Designing a minibinder against a DUF6950 domain-containing protein

The starting design is a 93-residue minibinder that lays its fourth strand alongside a strand of its target, a DUF6950 domain-containing protein from Sphingomonadaceae. A loop and the binder's first helix add contacts nearby. All structures and outcomes here are computed, and none has been confirmed by experiment.

Target sequence: MTDLVDLTLRDWRSHPFVYGESDCMLSMGKYVAAAGGKDITGDFLGRYSTQAEALAIMEEHGGAGALFAAMGLERVEGQPQRGDALELVHSEIDTIGALCTGEGVAVRLERGVTEVDLRFVKWRGAWRVVR

Starting design: QLLRLDFDDNLEILSIRELDPGDDGERVYQISARAIDPDDPEERERVNVILRIEYRNNVLSVRIEPGPDSEDFPFDAELLDILLDIAAYLADN

A model of the two together, with the target as the first chain:
Amino acid sequence: MTDLVDLTLRDWRSHPFVYGESDCMLSMGKYVAAAGGKDITGDFLGRYSTQAEALAIMEEHGGAGALFAAMGLERVEGQPQRGDALELVHSEIDTIGALCTGEGVAVRLERGVTEVDLRFVKWRGAWRVVR
Amino acid sequence: QLLRLDFDDNLEILSIRELDPGDDGERVYQISARAIDPDDPEERERVNVILRIEYRNNVLSVRIEPGPDSEDFPFDAELLDILLDIAAYLADN
């Protein structure tokens, strides 16, 4: 059976990355909304078009974790599970939203989709999306 | 054609070896790198990473996995960034 994570990754791999439409933040927002969480994408969709604008918006909202909390998701402890939304650490001040695939994480980046084994990433938090 | 990347003084790419392709024509590479601990220069750690690349529908798919004998090897954001730069280069060439 194809689950929502599989459908999401198929979509990411089949369509281009576009700032303000299908970038990292909006892609995670659409996934959460499809799973039944609060849809916050209407506040952002179509309102910016550059990397600099996207980064400024993320900074204004406190990063990926703050956005996951704003979507009404429960923060969880321990080992991430397939379907969890993760806030990955990229630098001391930069984080990236990612989708846990089970043994790894998937990130939607400008060139496409990158999957990395969970043992290779650091995350600051996990939020449960699919129950 | 070997990649020449700018590294900090503590990281060196040793080799990039193309392996047999995966299912569906996925290109597969083993990347070996060496990290030098600046606080203990005699400690040299080698990491092996498997990089799987597929370019389809104008979308680059990259998968980064532990290589042989490297499941417990420490991994950091700098090595990840370098691996993504290598993947982009390989996808374009």
């Amino acid at each position: 059976m194809t689950d929502l994570v599989d459908l999401t990754l198929r979509d990411w791999r089949s369509h281009p990355f576009v700032y303000g439409e299908s970038d990292c933040m909006l892609s995670m927002g659409k996934y959460v909304a499809a799973a039944g969480g609060k849809d916050i994408t209407g506040d952002f969709l179509g309102r910016y078009s550059t990397q600099a604008e996207a980064l400024a918006i993320m900074e204004e909202h406190g990063g990926a974790g703050a956005l996951f909390a704003a979507m009404g998701l429960e923060r969880v402890e321990g080992q991430p599970q397939r379907g969890d939304a993760l806030e990955l650490v990229h630098s001391e001040i930069d984080t990236i939203g990612a989708l846990c695939t089970g043994e790894g994480v998937a990130v939607r980046l400008e060139r496409g989709v990158t999957e990395v084994d969970l043992r290779f990433v650091k995350w600051r938090g996990a939020w449960r999306v699919v129950r | 054609q070997l990649l020449r990347l700018d590294f900090d003084d503590n990281l060196e790419i040793l080799s990039i070896r193309e392996l047999d392709p995966g299912d569906d024509g996925e290109r597969v590479y083993q990347i070996s790198a060496r990290a030098i601990d600046p606080d203990d220069p005699e400690e040299r750690e080698r990491v092996n990473v498997i990089l799987r690349i597929e370019y389809r529908n104008n979308v680059l798919s990259v998968r980064i996995e532990p290589g042989p004998d490297s499941e417990d090897f420490p991994f950091d954001a700098e090595l990840l960034d370098i691996l993504l730069d290598i993947a982009a280069y390989l996808a374009d060439n």

Binder residues L60, V62 and I64 form backbone hydrogen bonds along target R111, V113, E115 and D117. At one end of this pairing, binder V59 rests on target R13; at the other, binder I64, P66 and F75 gather around target F120. From the binder's helix, D81 hydrogen-bonds to target H90, L84 lies against target T114, and D92 forms a salt bridge with target R111. Every replacement below is in the binder.

Mutant 1. If L60Q+I64Y were made, would it be expected to lose grip on the target? Result: Yes, its predicted grip loosens greatly. Both positions belong to the paired strand, where L60 leans on target R111 and I64 on target V116 and F120. The mutant cannot be placed reliably on the target, so there are no new contacts to read. Tyrosine may be too bulky at 64, but the glutamine could also be responsible.

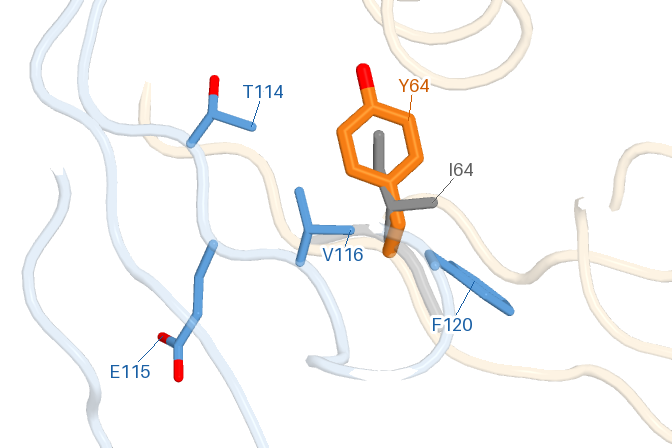
Binder I64Y beside target T114, E115, V116 and F120, with the old side chain gray, the new one orange and target residues blue. Each close-up shows one of several predicted models, with close polar atoms joined by dashes; the discussion ignores those that don't recur across predictions.

Mutant 2. Is the predicted effect of S61F+I64A+D81S on affinity positive, negative or null? Result: Negative. Binder F61 covers target R13, V113 and E115, but A64 no longer reaches target F120, and S81 gives up the hydrogen bond to target H90. The binder also shifts, losing the backbone bond from L60 to target R111. Alanine is plausibly too short for this nonpolar patch, though its effect is not isolated.

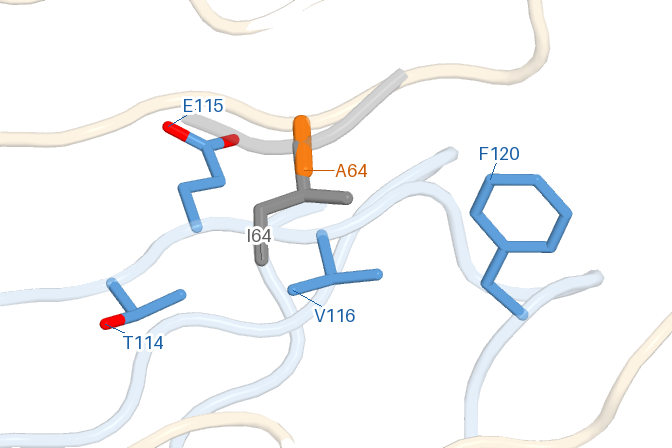
Binder I64A with target T114, E115, V116 and F120.

Mutant 3. Where does V59A+P66F land in predicted binding relative to the best design so far, still the starting one? Result: Far below it. A59 loses hold of target R13, while F66 keeps only target F120, where proline also met target D117 and R119. The binder moves, gaining backbone bonds from its loop but breaking the one between I64 and target D117. Altering both ends of the strand may unseat it.

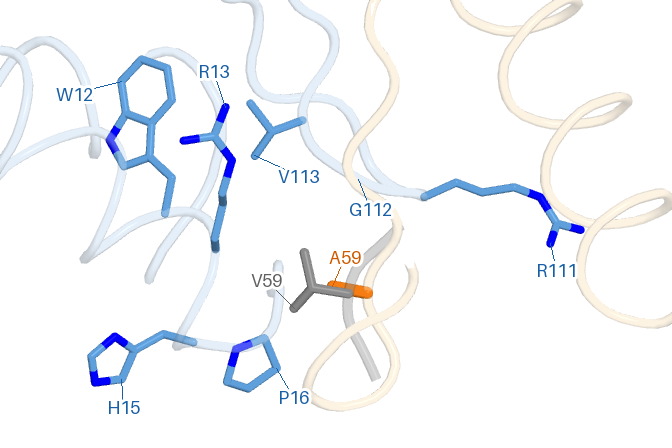
Binder V59A amid target W12, R13, H15 and R111.

Mutant 4. Is V62I+I64H predicted to be the better binder here? Result: No, it is predicted to be much worse. I62 makes the same contacts as valine. H64 still lies against target V116 and F120 but loses its backbone bond to target D117, and binder L60 lets go of target R111. A polar ring probably suits those greasy neighbors poorly, and new contacts elsewhere do not compensate.

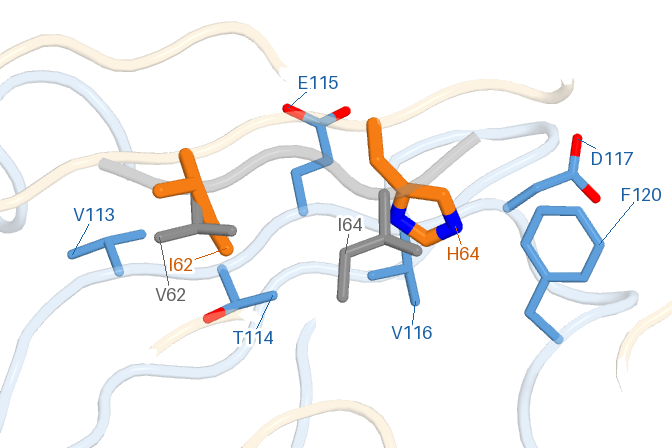
Binder I64H and V62I along target V113 to D117, with F120.

Mutant 5. Does predicted binding rise after F75L+L84Q? Result: Yes, it rises, and both replacements carry forward. In the loop, L75 stays against target F120 and adds backbone bonds to target F120 and K122. On the helix, where leucine simply touched target T114, Q84 hydrogen-bonds to it and to the backbone of target R111 and G112, while resting on target L109 and R111. An amide can both donate and accept hydrogen bonds, which suits exposed backbone. Binder A77 also gains a backbone bond to target V89, although I64 loses its bond to target D117. The credit belongs to the pair.

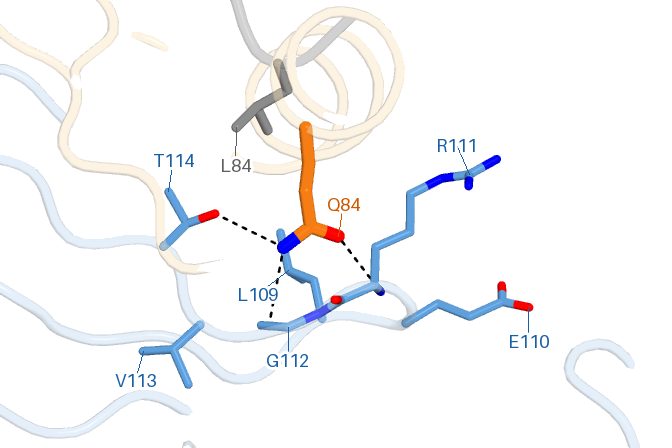
Binder L84Q beside the target stretch from L109 to T114.

Mutant 6. Would S61M+D76N+L80G, made in this new design, be expected to lose grip? Result: Yes, its predicted grip loosens sharply. M61 settles onto target R13 and V113, which serine only grazed. However, N76 and G80 lose the light contacts of their predecessors, and binder E78 loses its backbone bond and packing with target H90. Glycine tends to destabilize helices, so G80 may loosen this part of the binder.

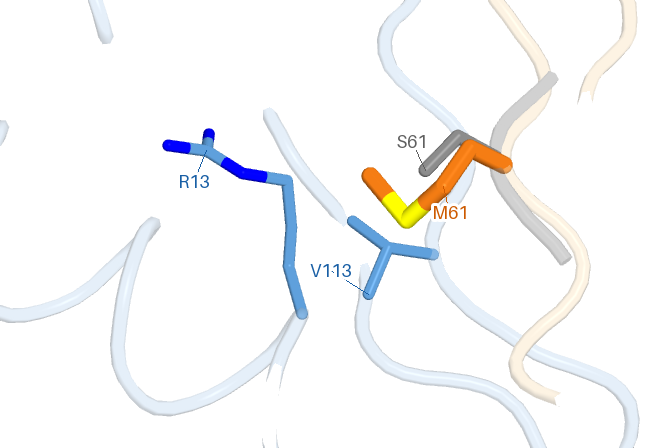
Binder S61M with target R13 and V113.

Mutant 7. Is the computed effect of V59I+I64V+D69E on affinity positive, negative or null? Result: Positive, and all three join the best design so far. The longer I59 adds target S14 to its contacts with target R13 and H15. V64 gives up target T114 but keeps target V116 and F120, so a smaller branched side chain appears sufficient. E69, like the aspartate before it, has no lasting contact. Elsewhere, binder R63 gains a salt bridge with target E115, and binder D76 meets target V89. No single replacement can claim the gain.

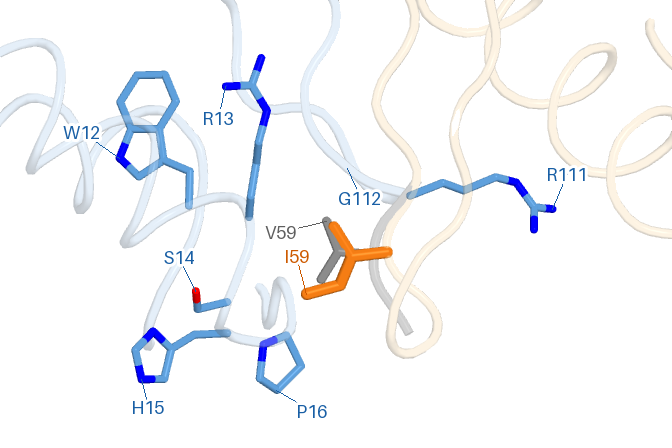
Binder V59I near target R13, S14 and H15.

Mutant 8. Where does L75Q+Q84M land in modelled binding against the best design so far? Result: Far below it. Q75 only brushes the target, losing the backbone bonds to target F120 and K122. M84 occupies much the same spot as glutamine but makes none of its hydrogen bonds to target R111, G112 and T114. The likely lesson is that each site has its own preference, nonpolar at 75 and polar at 84, although either change could dominate.

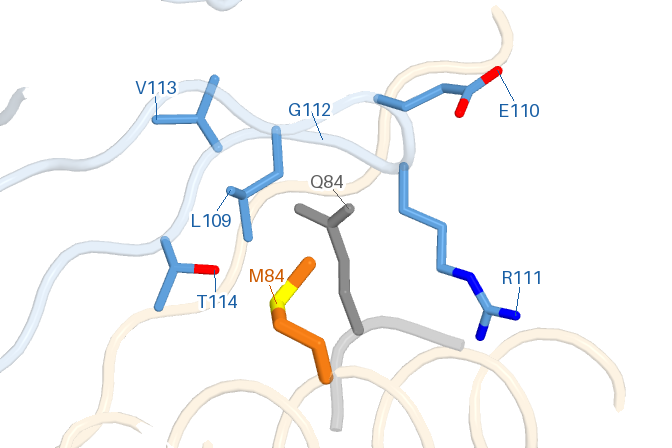
Binder Q84M with target L109, R111, G112 and T114.

Mutant 9. Is V62I+P74R+E78K predicted to be the better binder? Result: No, it is predicted to be comparable, and it is not kept. I62 adds a contact with target T114, and R74 retains proline's partners while hydrogen-bonding to the backbone of target R119. K78 holds target H90 as glutamate did, perhaps because a backbone bond is largely indifferent to side-chain charge. Extra contacts need not improve a design.

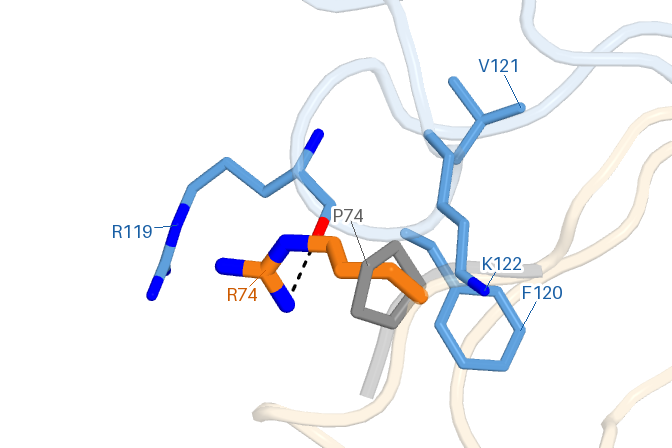
Binder P74R with target R119, F120, V121 and K122.

Mutant 10. Does computed binding rise after V49P+E65R+F73L? Result: No, it falls steeply. Beforehand, V49 on the binder's third strand presses against target F120, which binder E65 and F73 only skim. Afterward, no dependable arrangement of the complex emerges, so contacts cannot settle the cause. Proline lacks the backbone hydrogen used in strand pairing and may disrupt the binder's own sheet.

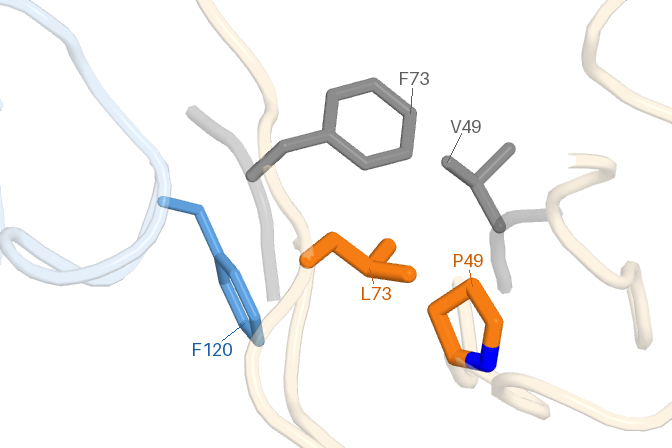
Binder F73L and V49P around target F120.

Mutant 11. If Y29F+V62I were made, would it be expected to lose grip? Result: No, its predicted grip stays about the same, and the best design so far stands. Position 29, on the second strand, has no lasting target contact with either ring. I62 preserves the backbone bonds to target V113 and E115, as expected of another strand-favoring residue. The salt bridge from binder R63 to target E115 disappears at no evident cost.

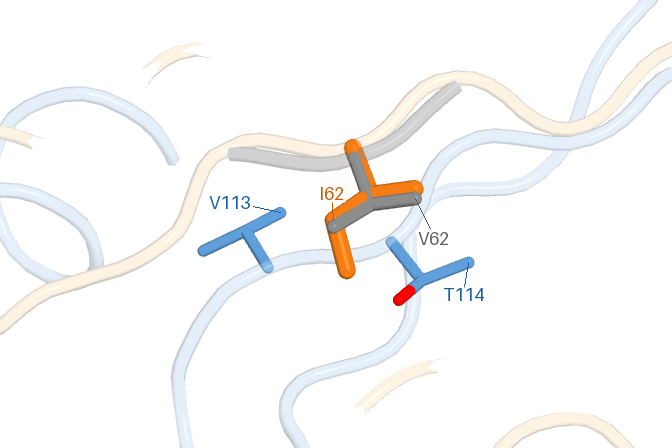
Binder V62I with target V113 and T114.

Mutant 12. Is the predicted effect of D8G+E78K+D81A on affinity positive, negative or null? Result: Essentially null, so nothing carries forward. Loop position 8 does not engage the target, and K78 again keeps its hold on target H90. A81 gives up aspartate's hydrogen bonds to target Q51 and H90 and merely grazes target L109. Those bonds seem dispensable, which suggests that losing the one to H90 is not the main trouble in mutant 2.

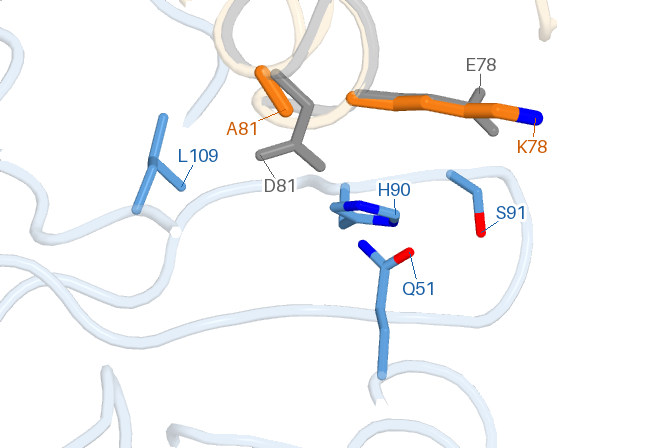
Binder E78K and D81A with target Q51, H90, S91 and L109.

Mutant 13. Where does L75E+Q84H land in predicted binding relative to the best design so far? Result: Far below it. E75 lies along target F120, V121 and K122 but loses the backbone bond to F120, and neighboring binder P74 comes away from that stretch. H84 keeps hydrogen bonds to target R111 and T114 but misses the one to target G112. A charge beside the target's aromatic ring may unsettle the loop, and histidine may be an imperfect stand-in for glutamine.

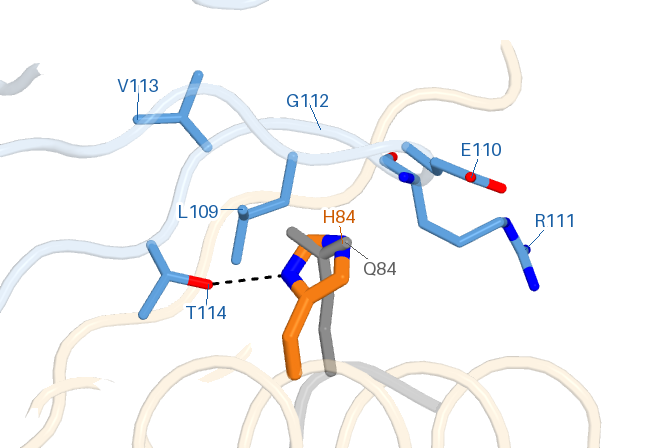
Binder Q84H with target L109, R111, G112 and T114.

Mutant 14. Is P74E+L75W+A77N predicted to be the better binder? Result: No, it is predicted to be far worse. E74 scarcely reaches target F120, whereas proline lay along target F120, V121 and K122. W75 keeps its backbone bond to target F120 but loses the packing there and the bond to target K122. N77 adds hydrogen bonds to the backbone of target V89 and K122, apparently too little to offset a poorly seated loop.

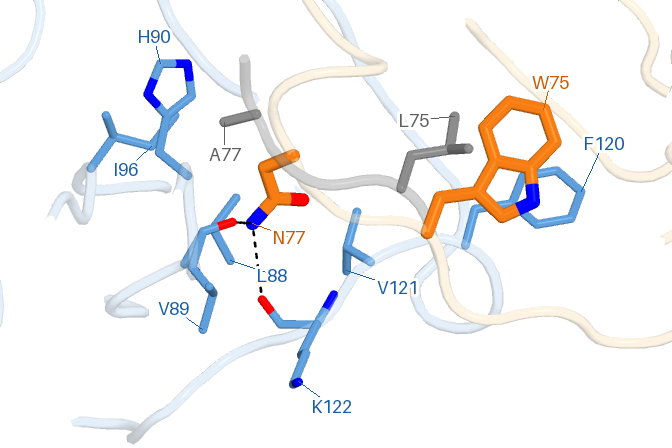
Binder A77N and L75W with target V89, H90, F120 and K122.

Mutant 15. Does modelled binding rise after I59Y+P74F+A77S? Result: No, it falls a long way. Y59 stays on target R13 but trades target S14 and H15 for W12, G112 and V113, and adjacent binder L60 loses its backbone bond to target R111. F74 loses target V121, and binder V64 loses target F120, while S77 adds hydrogen bonds to target V89 and H90. The large rings may pry the strand from its seat.

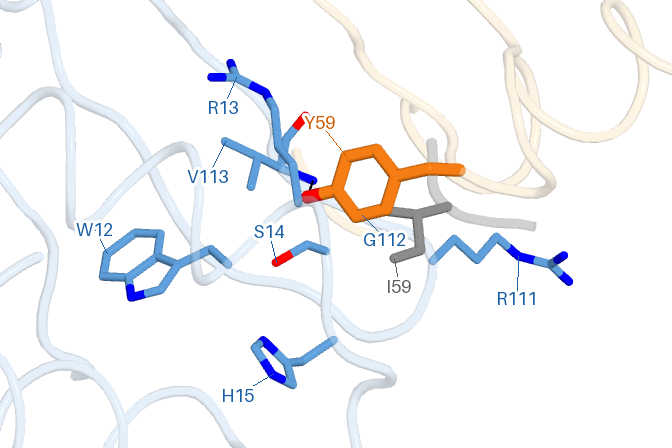
Binder I59Y among target W12, R13, S14, H15, G112 and V113.

Mutant 16. Would S61D+P74R be expected to lose grip on the target? Result: No, its predicted grip is about unchanged, and it is not adopted. D61 turns serine's hydrogen bond with target R13 into a salt bridge, and R74 covers target F120, V121 and K122 as proline did. Meanwhile, binder R63 loses its salt bridge with target E115. These changes may cancel, or such charge pairs may simply contribute little.

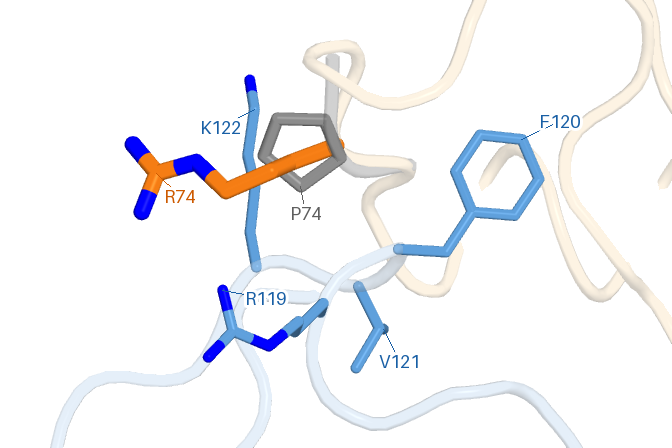
Binder P74R beside the target stretch from R119 to K122.

Mutant 17. Is the computed effect of R4G+P74R+D81A on affinity positive, negative or null? Result: Essentially null, and the best design so far remains. Position 4 has no lasting target contact before or after. R74 keeps proline's contacts and bonds to the backbone of target R119, while A81 drops the bonds to target Q51 and H90. Arginine's long carbon stem probably supplies the surface that proline offered.

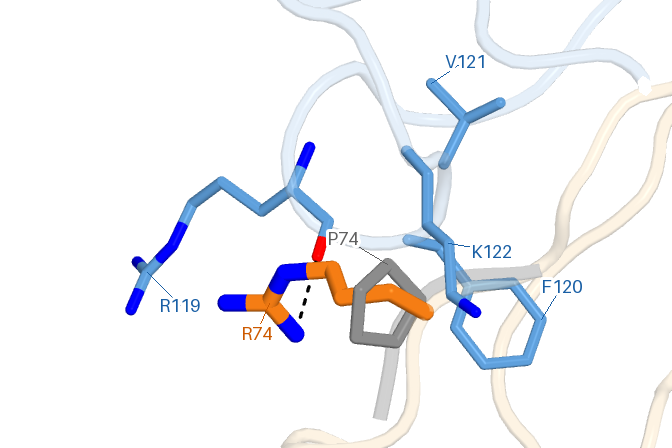
Binder P74R near target R119, F120, V121 and K122.

The best design overall is mutant 7, which carries V59I+I64V+D69E+F75L+L84Q. It has a confidently modelled interface and is predicted to bind far better than the start.

Final design: QLLRLDFDDNLEILSIRELDPGDDGERVYQISARAIDPDDPEERERVNVILRIEYRNNILSVRVEPGPESEDFPLDAELLDILQDIAAYLADN

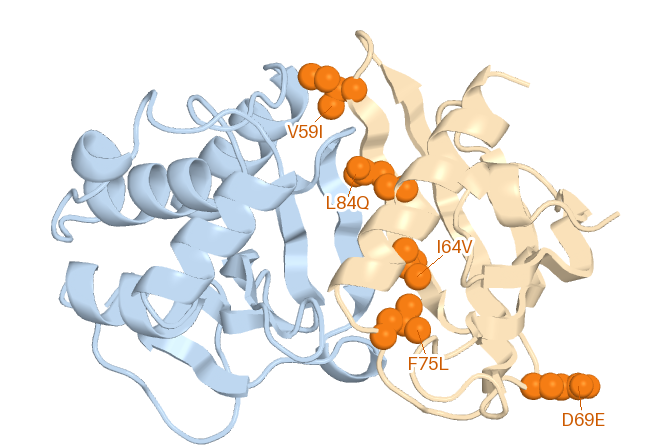
The whole final complex, with the target pale blue, the binder pale orange and side chains that differ from the start as orange spheres.

What does this target want from a binder? The predictions favor a strand that pairs through binder positions 60, 62 and 64 with target R111, V113 and E115. They favor medium-sized, branched, nonpolar side chains along it: isoleucine at 59 against target R13 to H15, valine or isoleucine at 62, and valine or isoleucine at 64 against target V116 and F120. Binder V49, P66, P74 and L75 complete the cluster around that phenylalanine, with L75 also bonding to the target's backbone and arginine tolerated at 74. On the helix, they favor backbone bonds from 77 and 78 to target V89 and H90, and glutamine at 84 to hydrogen-bond with target R111, G112 and T114. The charge at binder 78, the hydrogen bonds from 81 and the salt bridge from 63 appear negotiable.

The predictions disfavor binders with alanine or bulky rings at 59 or 64, glutamate or phenylalanine at 74, polar or oversized residues at 75, methionine or histidine at 84, proline at strand position 49, or glycine at helix position 80. Each of these appears only alongside other replacements, so each is a likely hazard whose individual cost is unknown.